Side chains at the interface of a minibinder and an MPN domain protein

The target was an MPN domain-containing protein from Clostridia.

Target sequence: MEAYLQQEKIMNMLRQPIPGKRVDLIRLQVVRESTGLYGISRFTEPQEAADMVRPMISAADRELFLVMSVNTRMEPMAVEIVSVGTLNACLVEMREVFKHAILNNAAGIVCFHNHPSGDAEPSREDRLMTEKLEAAGELLGIPLVDHIIVTEEQYYSFKEQKSGSRDELEEGGHRIYDNRL

Starting binder sequence: MERLRRMANNLIRIAENGEAEPQIILELLQVMDDAAKYLYAETGNEEIKRWIDRIDELIREYQQ

All structures and binding outcomes described here were computed by a prediction model rather than measured.

The first variant, p.Ala35Gly, changed an alanine in the binder's second helix that rested against target Ile102 and Leu103. It was expected to lower affinity, so the starting design remained the baseline, the best design so far. Gly35 only grazed those residues, and binder Arg3 shifted its contacts. Losing the methyl group probably cost both hydrophobic contact and helix stability.

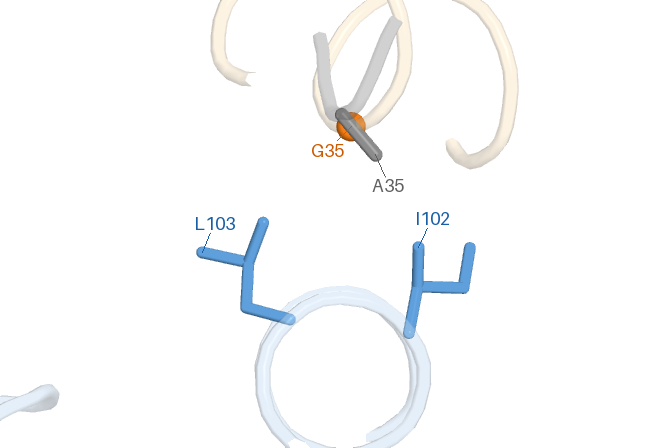
Binder p.Ala35Gly, with the old side chain in gray, the new in orange, and target Ile102 and Leu103 in blue. Only one of the repeated predictions is pictured each time, with dashes for its possible hydrogen bonds; the description keeps to bonds found in a majority of the models.

One turn along, p.Leu39Asp replaced a binder leucine that lay against target Leu103. Predicted engagement with the target remained about steady, and the baseline stood. Asp39 made no lasting contact, suggesting that the leucine's packing was not essential.

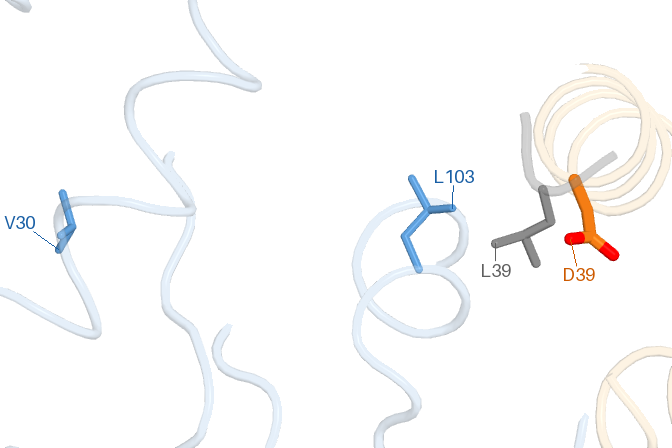
Binder p.Leu39Asp with target Val30 and Leu103.

In the binder's first helix, p.Met7Gln replaced a methionine that touched target Ile102 and Ile142. The mutation boosted predicted binding and entered the baseline. Gln7 kept only Ile142, while binder Met32 took up Ile102. Binder Arg3 traded hydrogen bonds to the target backbone for packing against Ala106 and Ala107, and binder Gln30 left target Arg95. The gain may have come from this wider resettling.

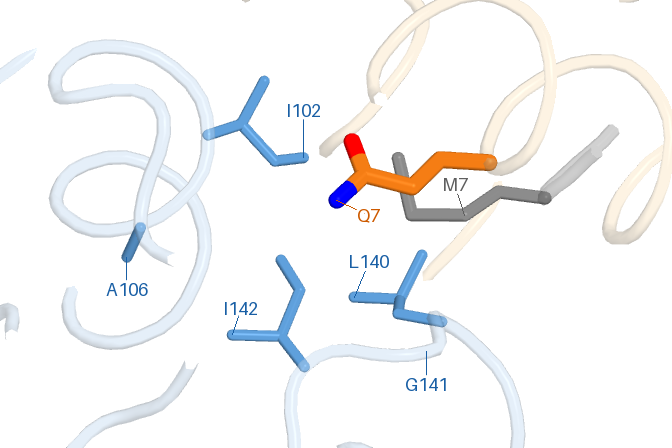
Binder p.Met7Gln among target residues including Ile102, Ala106 and Ile142.

The p.Arg3Ile mutation changed a first-helix arginine that hydrogen-bonded to target Asn105 and lay along Asn105, Ala106 and Ala107. Introduced into the baseline, it produced a large loss in modelled binding and was dropped. Ile3 found no stable partner, probably because a short, branched hydrocarbon could neither reach as far nor donate a hydrogen bond.

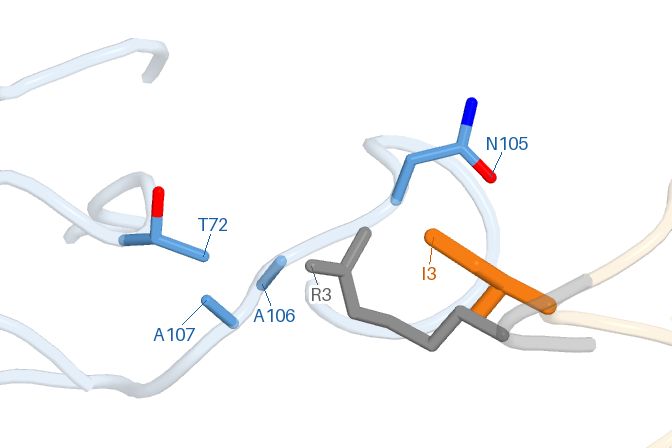
Binder p.Arg3Ile with target Thr72, Asn105, Ala106 and Ala107.

In the second helix, p.Asp34Asn neutralized a binder aspartate that formed a salt bridge with target Arg95. Relative to the baseline, it was predicted to disfavor complex formation and was not kept. Asn34 leaned on target Lys99 instead. Since the two side chains are similar in size, the lost charge was the likely cause.

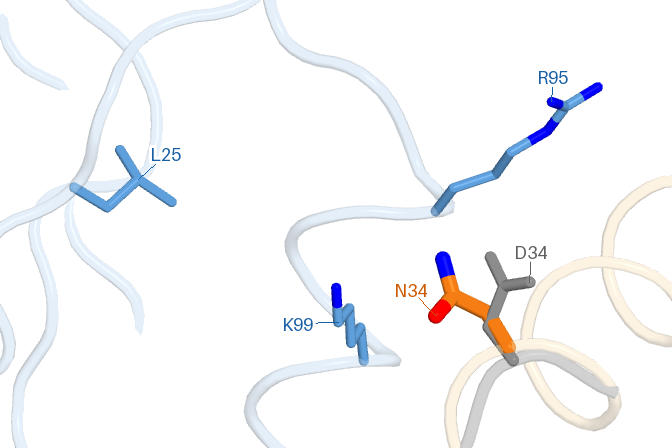
Binder p.Asp34Asn with target Leu25, Arg95 and Lys99.

With p.Arg3Lys, another positive residue replaced the binder arginine that contacted target Asn105 through Ala107. The model expected binding to fall, so arginine stayed. Lys3 hydrogen-bonded to the backbone of target Ala106 but lost the Asn105 bond and the packing. Lysine cost less than isoleucine, yet this site apparently preferred arginine's broad, flat guanidinium group to charge alone.

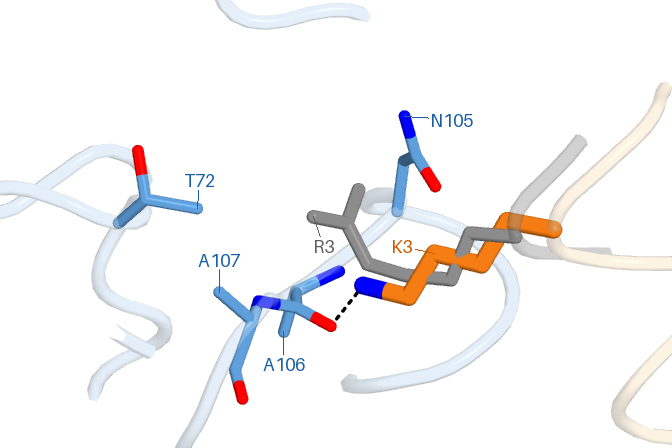
Binder p.Arg3Lys with target Thr72, Asn105, Ala106 and Ala107.

The p.Ile24Leu mutation reshaped a second-helix residue that only brushed target Leu139. It was expected to raise affinity and joined Gln7 in the baseline. Leu24 nestled against target Met94, Ala135, Ala136 and Leu139. Moving the branch one carbon farther from the backbone probably let the same bulk fit this hydrophobic patch more closely.

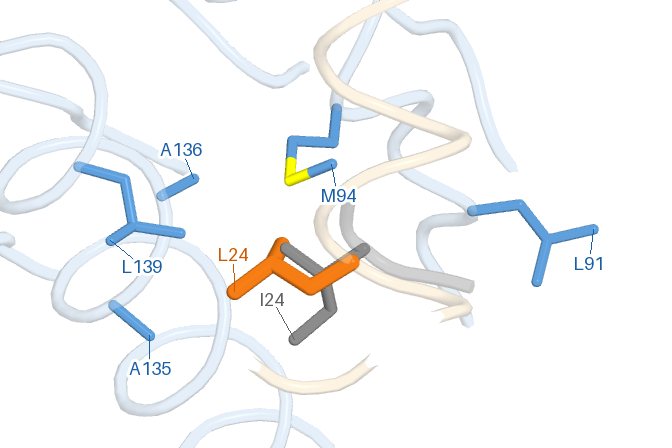
Binder p.Ile24Leu with target Leu91, Met94, Ala135, Ala136 and Leu139.

The variant p.Gln7Met + p.Ala20Ile changed the binder glutamine touching target Ile142 and a binder loop alanine touching target Leu139. Its predicted engagement faded sharply, and neither mutation was kept. Met7 regained target Ile102, binder Arg3 returned to its earlier backbone hydrogen bonds, and Ile20 held no consistent contact. Methionine had already fared worse than glutamine, and isoleucine may have suited the loop poorly, but their shares could not be separated.

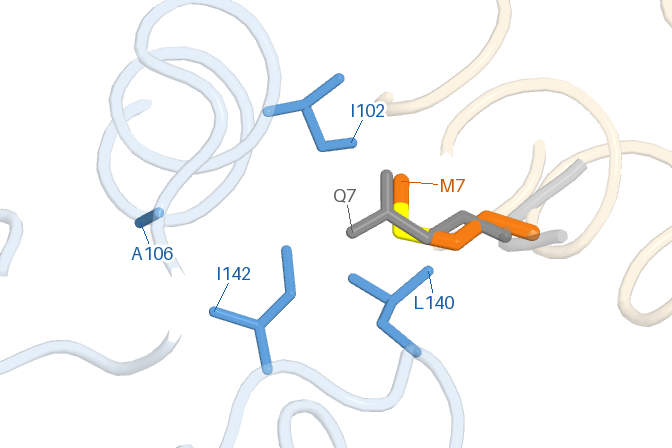
Binder p.Gln7Met with target Ile102, Ala106, Leu140 and Ile142.

In the second helix, p.Tyr38Gln replaced a tyrosine lying against target Leu103. In this binder, it did not appreciably alter predicted binding, and the baseline stood. Gln38 still touched Leu103 and hydrogen-bonded to target Lys99, which binder Asp34 now also touched. The new polar contact may have offset the loss of the ring.

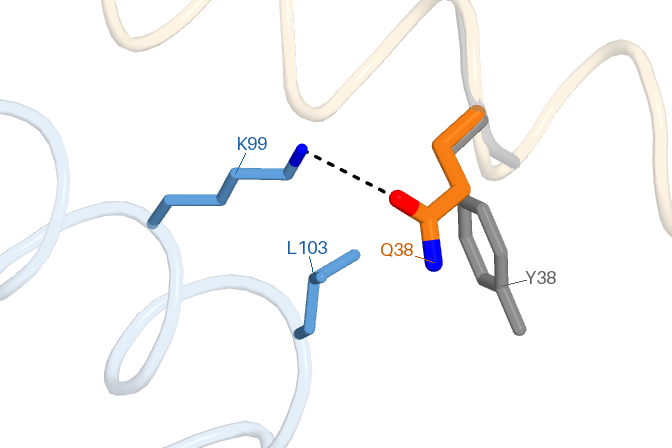
Binder p.Tyr38Gln with target Lys99 and Leu103.

The p.Glu27Gln mutation neutralized a second-helix glutamate that rested on target Met94 and formed a salt bridge with target Lys132. Introduced into the baseline, it produced essentially no net change in modelled binding and was not adopted. Gln27 merely skimmed target Met94 and Arg95, so this salt bridge seemed to contribute little.

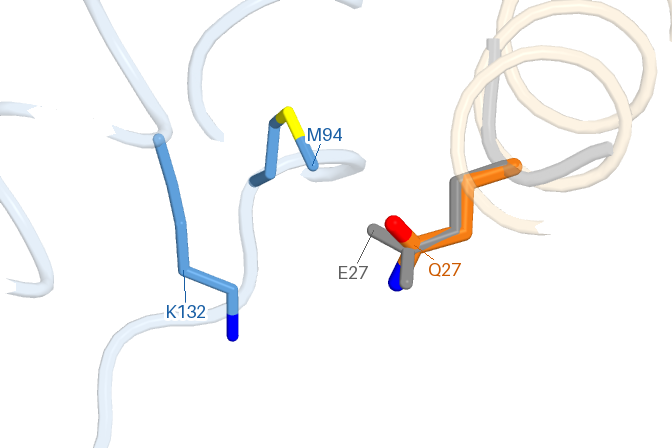
Binder p.Glu27Gln with target Met94 and Lys132.

Next, p.Glu27Pro replaced the same partner of target Met94 and Lys132. Relative to the baseline, it was computed to disfavor complex formation and was set aside. Pro27 contacted target Leu91 and Met94. Because glutamine had given up the salt bridge without penalty, the likelier problem was proline's tendency to distort a helix.

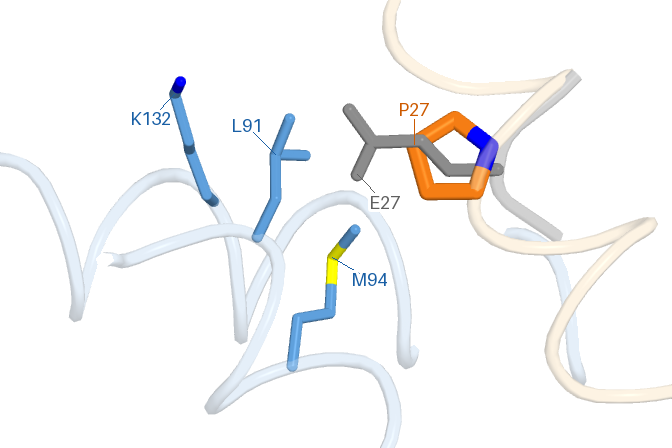
Binder p.Glu27Pro with target Leu91, Met94 and Lys132.

With p.Glu27Asp, the binder side chain reaching target Met94 and Lys132 became one carbon shorter. The model expected binding to hold, and glutamate stayed. Asp27 kept Met94 without the salt bridge, while binder Leu24 lost its own Met94 contact. The pairing with Lys132 again appeared dispensable.

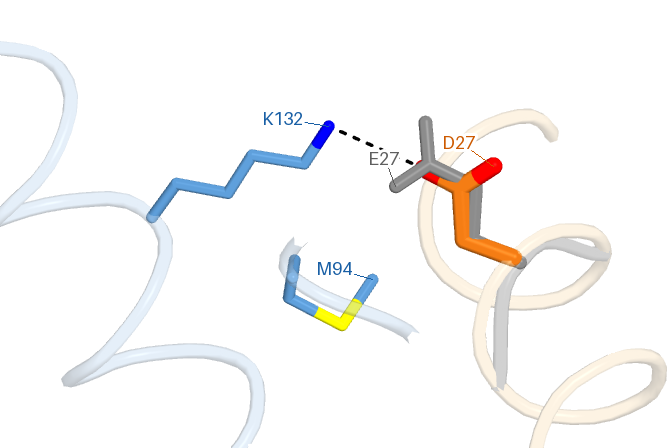
Binder p.Glu27Asp with target Met94 and Lys132.

The variant p.Leu4Ala + p.Leu24Arg changed a first-helix leucine that grazed target Ile102 and the second-helix leucine seated on target Met94, Ala135, Ala136 and Leu139. It was expected to lower affinity greatly and was rejected. The model could not place this binder reliably, leaving no new contacts to interpret. Forcing a charge into a hydrophobic patch was a plausible cause, though neither mutation was tested alone.

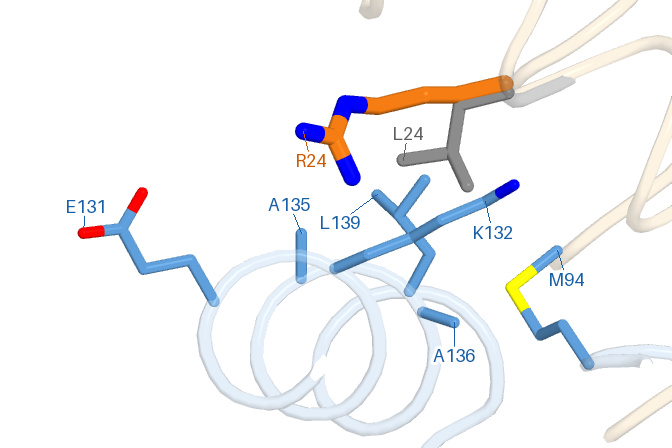
Binder p.Leu24Arg, laid onto the earlier design's pose, among target residues including Met94, Ala135, Ala136 and Leu139.

The p.Leu39Ala mutation trimmed the binder leucine beside target Leu103. Predicted engagement faded, so leucine remained. Ala39 had no persistent target contact, but neither had the tolerated Asp39, so the contacts did not explain the difference.

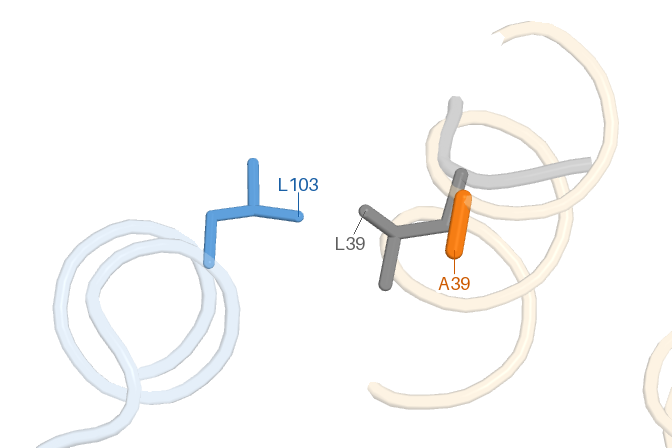
Binder p.Leu39Ala with target Leu103.

In the second helix, p.Val31Ala + p.Tyr38Glu changed a valine touching target Arg95, Phe98 and Lys99 and the tyrosine on target Leu103. In this binder, the pair boosted predicted binding, and both entered the baseline. Ala31 kept Arg95 and Phe98, while Glu38 kept Leu103 and formed a salt bridge with Lys99. Binder Leu11 gained target Leu140, binder Leu24 exchanged target Met94 for Lys132, and binder Glu27 hydrogen-bonded to the Met94 backbone. Charge pairing and a closer fit may both have helped, but neither mutation could be credited alone.

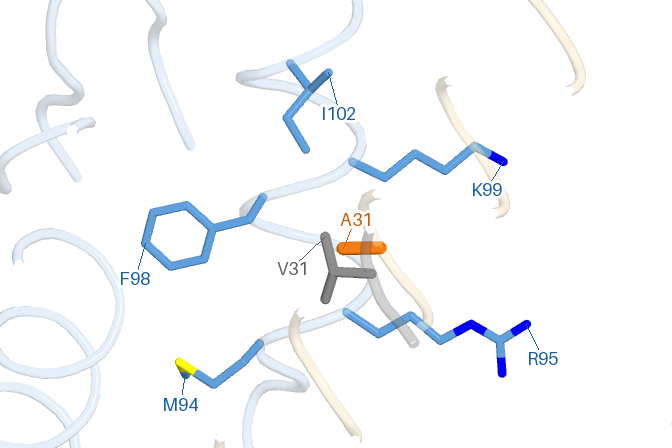
Binder p.Val31Ala among target residues including Arg95, Phe98 and Lys99.

The p.Leu39Tyr mutation enlarged the binder leucine resting on target Leu103. Introduced into the baseline, it produced no clear change in predicted binding and was not retained. Tyr39 lay against target Ile102 and Leu103 and hydrogen-bonded to their backbone. As with aspartate and alanine, contacts at this position were a poor guide to the outcome.

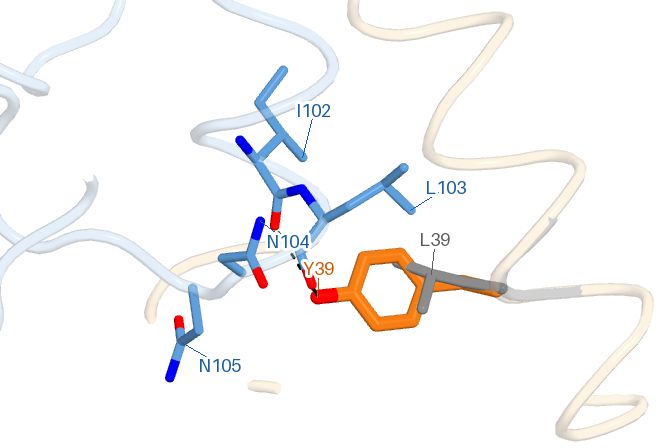
Binder p.Leu39Tyr with target Ile102, Leu103, Asn104 and Asn105.

The best design carried p.Met7Gln + p.Ile24Leu + p.Val31Ala + p.Tyr38Glu. Its predicted binding was far better than that of the start, and its interface was modelled with confidence.

Final binder sequence: MERLRRQANNLIRIAENGEAEPQLILELLQAMDDAAKELYAETGNEEIKRWIDRIDELIREYQQ

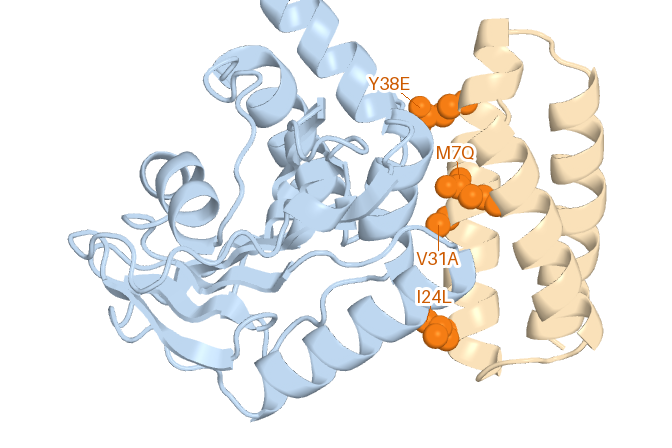
The whole final complex, with the target in pale blue, the binder in pale orange, and side chains that differ from the start as orange spheres.

The predictions favored a binder that covered the target's hydrophobic helical surface with well-fitted nonpolar side chains. Leucine suited binder position 24, against target Ala135, Ala136 and Leu139, and alanine outdid glycine at position 35, against target Ile102 and Leu103. Binder Leu11, Ile14, Leu28 and Met32 extended this face but were never varied.

Around that core, the predictions favored binder Arg3 at target Asn105, glutamine over methionine at binder position 7, and acidic binder Asp34 facing target Arg95. A small binder Ala31 and a Glu38 facing target Lys99 were favored as a pair. Binder positions 27 and 39 were more permissive, apart from proline at 27 and alanine at 39. The predictions also argued against isoleucine or lysine at 3 and asparagine at 34 and, on the weaker evidence of paired mutations, against a bulky residue at 20 or arginine at 24.